# Designing a minibinder for a helicase loader/inhibitor

The target is the replicative helicase loader/inhibitor from Acetobacterium.

Target sequence: MTKVETTKLLGIIGAMYQSYQVTDEKINIWHLLIKDISFPHAQQALVECLKTSKFPPVAAEIIERAGVIRLIESRMEGSLLDCTGNSIAIKEDERSIYKD

Starting binder: SEEEEEVEELLEAAIAGLSKKARKKRRKAIKKFRKRAKKIIKKVKSKKLKKMLKRAARNLLKIIAKLKGQDFSFVKDNLELLLLVLRSKLKDAN

Folding the sequences together gives this model.
């Protein structure tokens, strides 16, 4: 995701929680941490966190939940393709913890 | 209204260092944001939800005023997302 999209996520958190500081430095740090996450997955992760938590989410919570959402979405797409009789688009389960 | 004055001071300070062209563009974007916020808030029937949306819109303007290098175009979408989240919290917070 882009830095503008990261700013959008932080803007939502800052609007929801009084006294939450959103600075250019925080945006840069968050973008570095979540740049490899797709914006739709991060946005859904944020919404889910905001529904269930009284506290502003930290970047790690967004990363973890967005990863779960991505995996669930991939399995649902494969299941949907199964139901339609098309070939299954199965991806290898990547356990790689290295990010470049 | 003290909060509204604070927001106006932050917004004016944020544009003070910009060129004339950039300042005009930013003022136009802020005006457009406020217009859309007013429309969304007007459609809300719940008094409690309306109050929460007004506060969230003010907080978002304060954040945007402090972010010097950002394009404001994404801000319209944030109000609709905020409405969705706040409606969900009101149902659960009961």
């Amino acid at each position: 995701m882009t830095k503008v999209e990261t700013t959008k996520l932080l803007g939502i958190i800052g609007a929801m929680y009084q006294s939450y500081q959103v600075t250019d430095e925080k945006i840069n740090i968050w973008h570095l941490l979540i740049k490899d996450i797709s914006f739709p997955h991060a946005q859904q992760a944020l919404v889910e966190c905001l529904k269930t938590s009284k506290f502003p989410p930290v970047a790690a919570e967004i990363i973890e939940r967005a990863g779960v959402i991505r995996l669930i979405e991939s399995r649902m797409e494969g299941s949907l393709l199964d139901c339609t009789g098309n070939s299954i688009a199965i991806k290898e389960d990547e356990r790689s913890i290295y990010k470049d | 209204s003290e909060e509204e004055e604070e927001v106006e001071e932050l917004l004016e300070a944020a544009i003070a260092g910009l060129s004339k062209k950039a300042r005009k563009k930013r003022r136009k974007a802020i005006k457009k944001f406020r217009k859309r916020a007013k429309k969304i808030i007007k459609k809300v029937k719940s008094k409690k939800l309306k109050k929460m949306l007004k506060r969230a819109a003010r907080n978002l303007l304060k954040i945007i005023a402090k972010l010097k290098g950002q394009d404001f175009s994404f801000v319209k979408d944030n109000l609709e997302l905020l409405l969705l989240v706040l409606r969900s919290k009101l149902k659960d917070a009961n």

All structures and binding changes described here are computed predictions, not laboratory measurements.

## The binder's helix 3 and the loop beyond it

Problem 1. Would p.Leu67Pro, in the loop, help or hurt the interaction with the target?

Solution. It is predicted to hurt, so the starting binder remains the working design. Leu67 rests against target Val22, Thr23, Asp24 and Ile27, whereas the variant cannot be placed reliably. Proline's shorter reach or constrained backbone may be responsible.

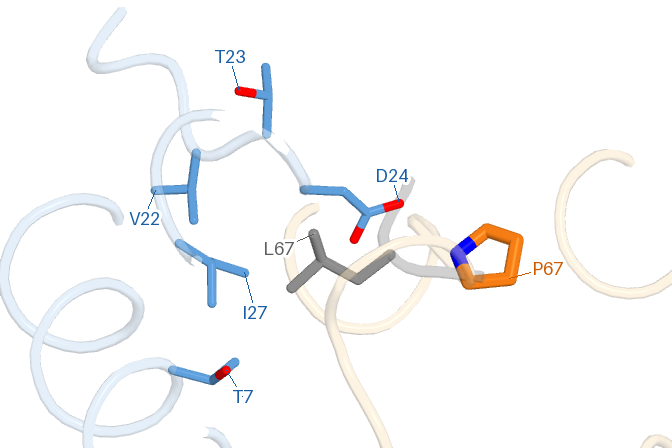
The p.Leu67Pro mutation overlaid on the earlier pose, with the old side chain gray, the new one orange, and target residues including Val22, Asp24 and Ile27 blue. Throughout, dashed lines are the polar contacts of just the one model drawn; the discussion ignores those that don't recur across predictions.

Problem 2. Briefly, what does p.Ile63Val in helix 3 do to binding?

Solution. It has essentially no predicted effect and is not kept. Both side chains touch target Gly14 and Val22, so isoleucine's extra carbon seems dispensable.

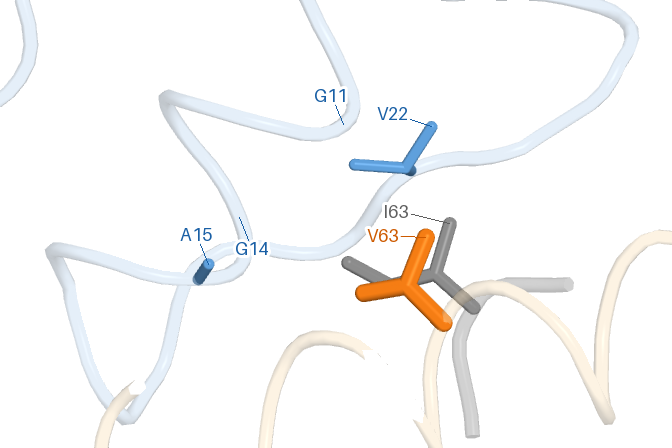
The p.Ile63Val mutation beside target Gly11, Gly14, Ala15 and Val22.

Problem 3. Would p.Arg55Gln in helix 3 make the working design bind any differently?

Solution. Yes, it is predicted to bind more strongly, and the mutation is kept. Arg55 has no stable partner, while the shorter, neutral glutamine hydrogen-bonds to target Gln18. Binder Leu60 also gains contact with target Ala15, and either addition may contribute.

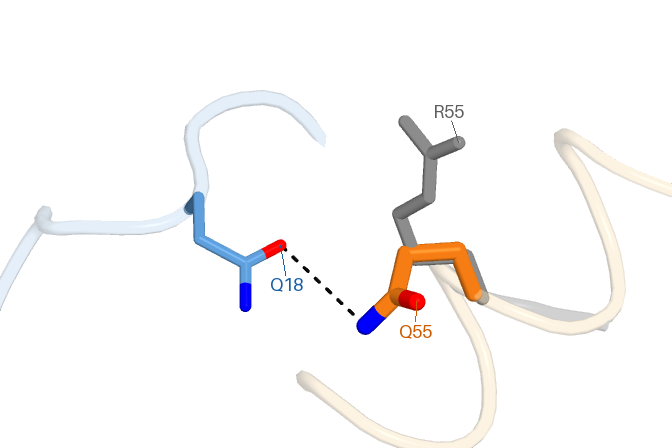
The p.Arg55Gln mutation beside target Gln18.

## The middle of the binder's helix 4

Problem 4. With p.Leu81Arg, is binding increased, decreased or unchanged?

Solution. Predicted binding is greatly decreased, so Leu81 stays. It lies against target Ile12 and Gln43, and no dependable pose emerges with arginine. A long, charged side chain probably suits the nonpolar surface of Ile12 poorly.

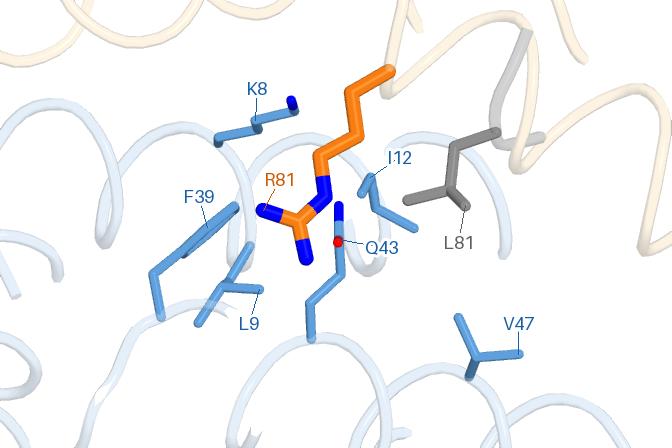
The p.Leu81Arg mutation overlaid on the earlier pose, near target Lys8, Ile12 and Gln43.

Problem 5. Would the p.Leu82Asp variant bind better or worse than the working design?

Solution. Worse, by prediction, and it is dropped. Leu82 meets target Ile12, Ala15 and Met16, while the variant's placement is uncertain. Aspartate would likely have to shed water against this greasy patch with no partner for its charge.

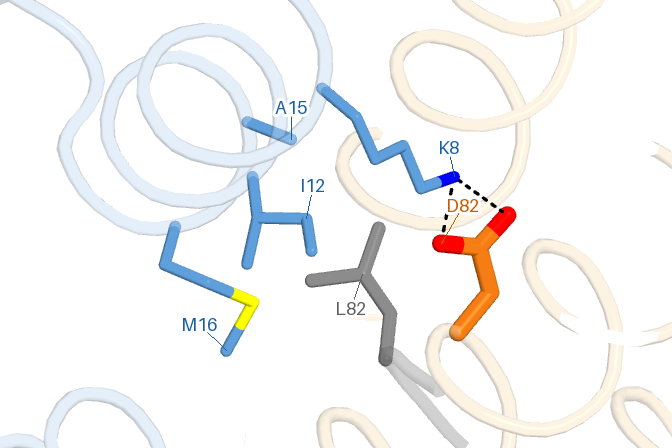
The p.Leu82Asp mutation beside target Ile12, Ala15 and Met16.

## In and around the binder's helix 3

Problem 6. How should p.Ile63Leu rank against the working design?

Solution. Below it in predicted binding, so Ile63 stays. Its contacts with target Gly14 and Val22 give way to an uncertain pose. Since valine is tolerated and leucine is equally nonpolar, the position may prefer the branch close to the backbone that isoleucine and valine share.

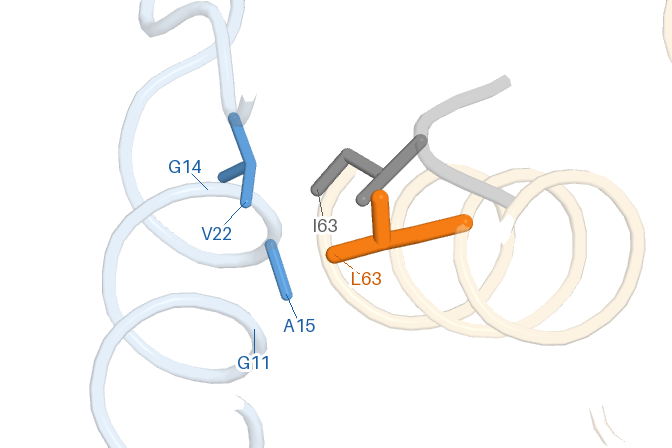
The p.Ile63Leu mutation beside target Gly11, Gly14, Ala15 and Val22.

Problem 7. Would p.Ala56Lys in helix 3 help or hurt the interaction?

Solution. It is expected to hurt badly and is discarded. Ala56 sits against target Ala15, and the lysine variant finds no convincing fit. Two facing alanines suggest a close approach, with little room for a long, charged side chain.

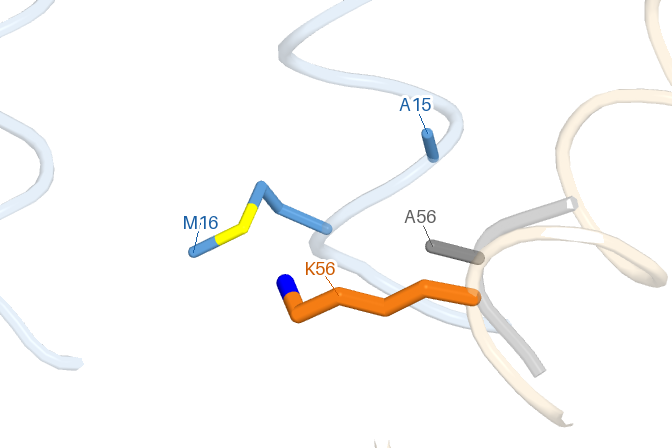
The p.Ala56Lys mutation overlaid on the earlier pose, near target Ala15 and Met16.

Problem 8. In short, how does p.Arg36Lys in helix 2 affect binding?

Solution. No real effect is predicted, and Arg36 stays. Neither residue steadily touches the target, and the charge is conserved. Binder Asn78 gains a hydrogen bond to the backbone of target Lys8, without evident benefit.

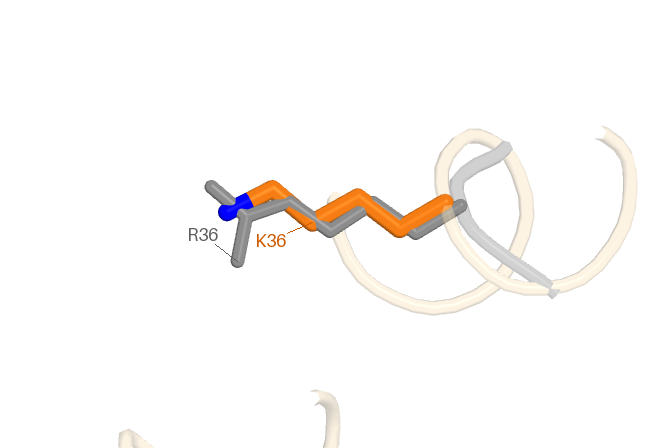
The p.Arg36Lys mutation, with the old binder overlaid on the new pose and no target residue close enough to draw.

Problem 9. Would p.Asn59Phe in helix 3 change how the working design binds?

Solution. Yes, it is predicted to bind far more weakly, so Asn59 stays. Asparagine touches target Ala15 and hydrogen-bonds to its backbone, whereas the variant has no trustworthy pose. Phenylalanine's ring cannot make that bond and may also crowd the site.

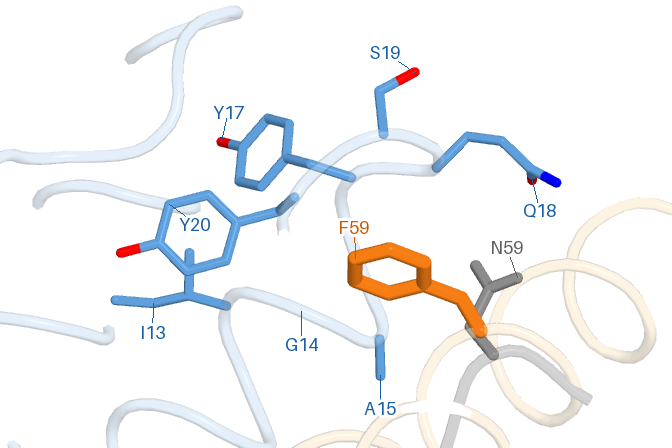
The p.Asn59Phe mutation overlaid on the earlier pose, near target Gly14, Ala15 and Gln18.

Problem 10. Does p.Leu67Glu, in the loop, leave binding increased, decreased or unchanged?

Solution. Computed binding is sharply decreased, and the mutation is dropped. Leucine's contacts with target Val22, Thr23, Asp24 and Ile27 give way to an unreliable pose. Glutamate may be repelled by Asp24, and like proline it may cover this patch less well than leucine.

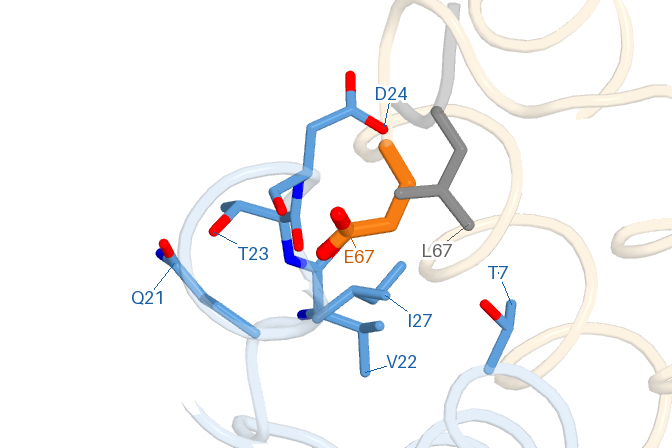
The p.Leu67Glu mutation overlaid on the earlier pose, near target Val22, Thr23, Asp24 and Ile27.

## Along the binder's helix 4

Problem 11. Would the p.Asn78Met variant bind better or worse than the working design?

Solution. Far better, by prediction, and Met78 joins Gln55 in the working design. Asn78 touches target Lys8 and Ile12, while methionine touches Lys8 and Gly11. Its flexible, nonpolar chain may fill the space that glycine leaves on the target's helix.

The pose also shifts. Binder Ala56 gains target Met16, and binder Ile63 trades target Val22 for Gly11 and Ala15. Binder Leu60 leaves target Gly11, and binder Gln55 loses its bond to target Gln18. The benefit may therefore reflect the whole rearrangement.

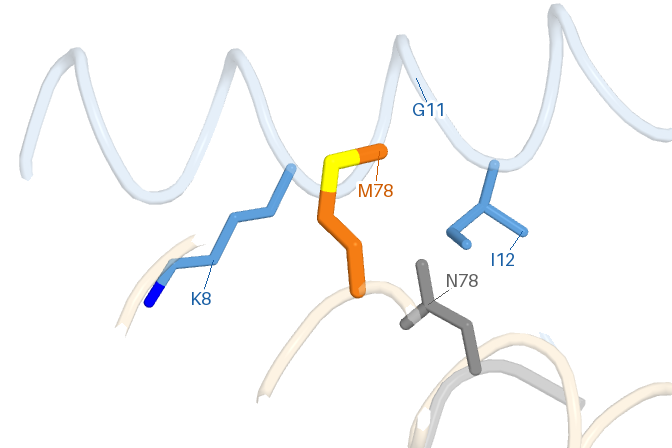
The p.Asn78Met mutation, with the old binder overlaid on the new pose, near target Lys8, Gly11 and Ile12.

Problem 12. Where should p.Val85His rank against the working design?

Solution. Far below it in modelled binding, so Val85 stays. Valine nestles against target Met16 and Leu50, and the variant cannot be placed with confidence. Histidine is probably too large and polar for that spot.

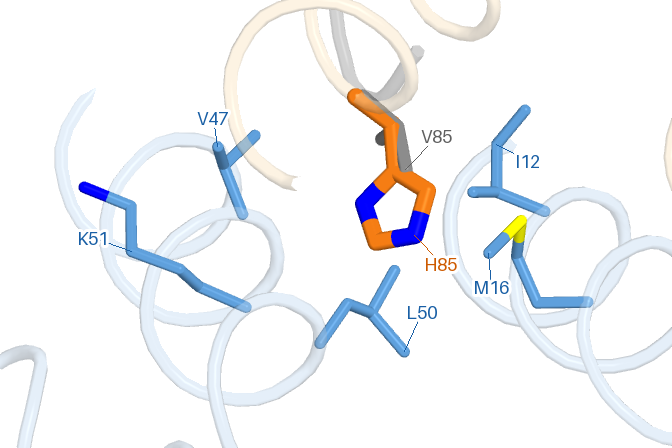
The p.Val85His mutation overlaid on the earlier pose, near target Met16, Val47 and Leu50.

Problem 13. Would p.Leu82Phe help or hurt the interaction?

Solution. It is predicted to help and is carried forward. In the shifted pose Leu82 touches only target Met16, whereas phenylalanine also reaches Ile12 and Ala15. Together with the aspartate trial, this suggests that the patch favors broad nonpolar cover.

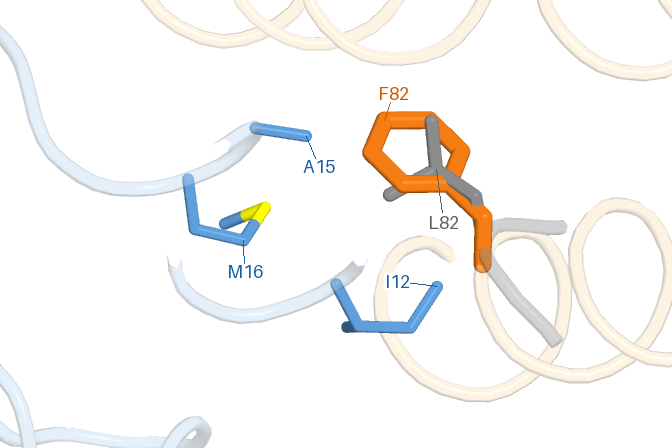
The p.Leu82Phe mutation beside target Ile12, Ala15 and Met16.

Problem 14. Would p.Val85Ile make the working design bind any differently?

Solution. Yes, weaker binding is predicted, and valine stays. Isoleucine keeps target Met16 and Leu50 but exchanges Val47 for Ile12. Binder Phe82 loses target Ala15, and binder Lys89 and Asp92 stop packing against target Lys51. As with histidine, extra bulk may be the trouble, here seemingly unsettling the neighbours.

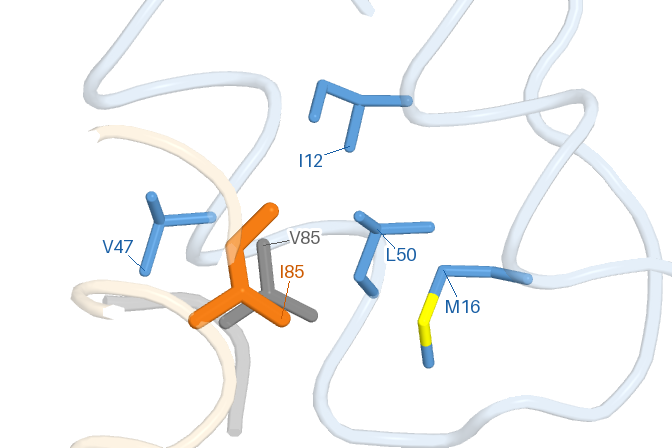
The p.Val85Ile mutation beside target Ile12, Met16, Val47 and Leu50.

Problem 15. Briefly, what does p.Asp92Glu do to binding?

Solution. Predicted binding is about the same, so it is not adopted. Aspartate touches target Lys51, and the longer glutamate adds Thr52 while keeping the charge. That extra contact appears to matter little.

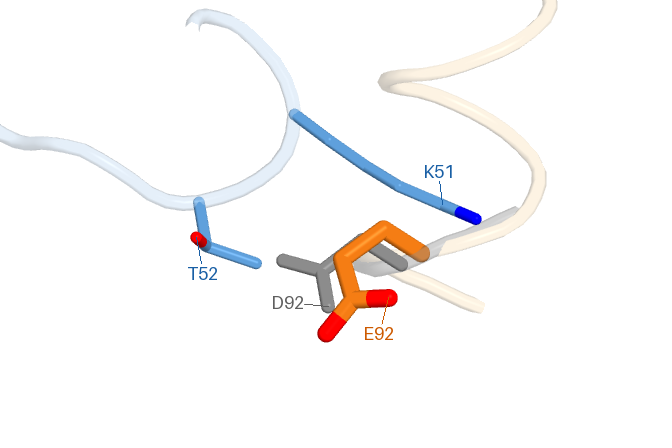
The p.Asp92Glu mutation beside target Lys51 and Thr52.

Problem 16. With p.Leu84Arg and p.Asp92Ala together, is binding increased, decreased or unchanged?

Solution. Predicted binding is increased, and both are kept. Leu84 only grazes target Gln43 and Val47, whereas arginine lies against Val47 and hydrogen-bonds to Gln44, as its long stem and polar tip allow. Ala92 keeps aspartate's contact with target Lys51, and binder Asn59 gains a hydrogen bond to target Gln18. Neither mutation is tried alone, so the credit cannot be divided.

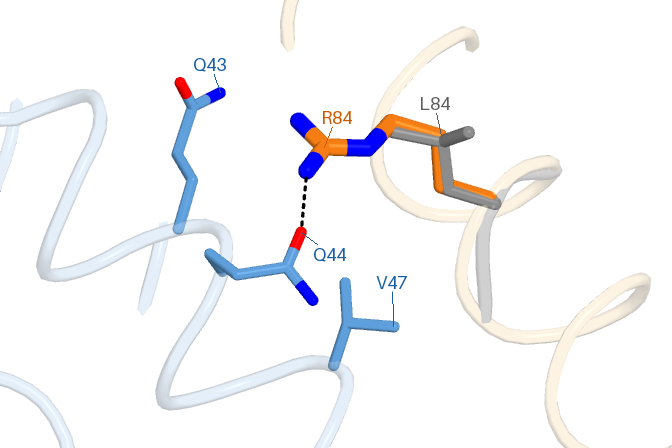
The p.Leu84Arg mutation beside target Gln43, Gln44 and Val47.

## The whole interface

The best design carries p.Arg55Gln, p.Asn78Met, p.Leu82Phe, p.Leu84Arg and p.Asp92Ala. It is predicted to bind far better than the starting binder, with a confidently modelled interface.

Final binder: SEEEEEVEELLEAAIAGLSKKARKKRRKAIKKFRKRAKKIIKKVKSKKLKKMLKQAARNLLKIIAKLKGQDFSFVKDMLELFLRVLRSKLKAAN

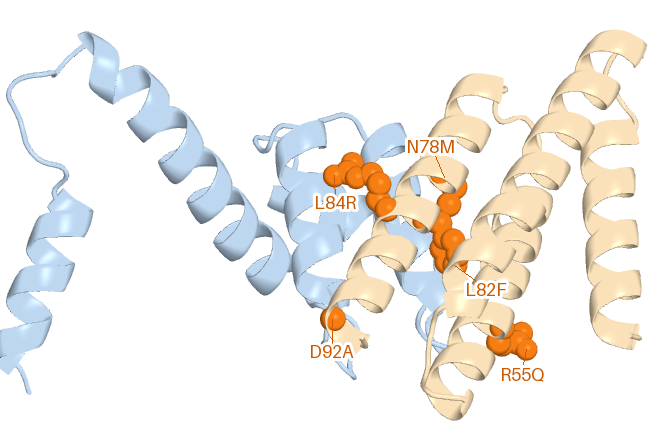
The final complex, with the target pale blue, the binder pale orange and the side chains that differ from the start as orange spheres.

The predictions favor two binder helices covering the target's nonpolar surface at Gly11, Ile12, Ala15, Met16, Val47 and Leu50. On binder helix 4, that means flexible Met78, nonpolar Leu81, aromatic Phe82 and compact Val85. On helix 3, it means small Ala56, nonpolar Leu60 and isoleucine at 63, where valine does about as well in the starting design.

Polar residues appear useful where they have partners. Binder Asn59 bonds to the backbone of target Ala15, binder Asp77 pairs with target Lys8, and binder Arg84 reaches target Gln44, although the last two are not tested individually.

The predictions disfavor charged replacements at binder positions 56, 67, 81 and 82, extra bulk at 85, phenylalanine at 59, leucine at 63 and proline at 67. The lesson at 67 comes from the earlier pose, since that residue is not among the final contacts.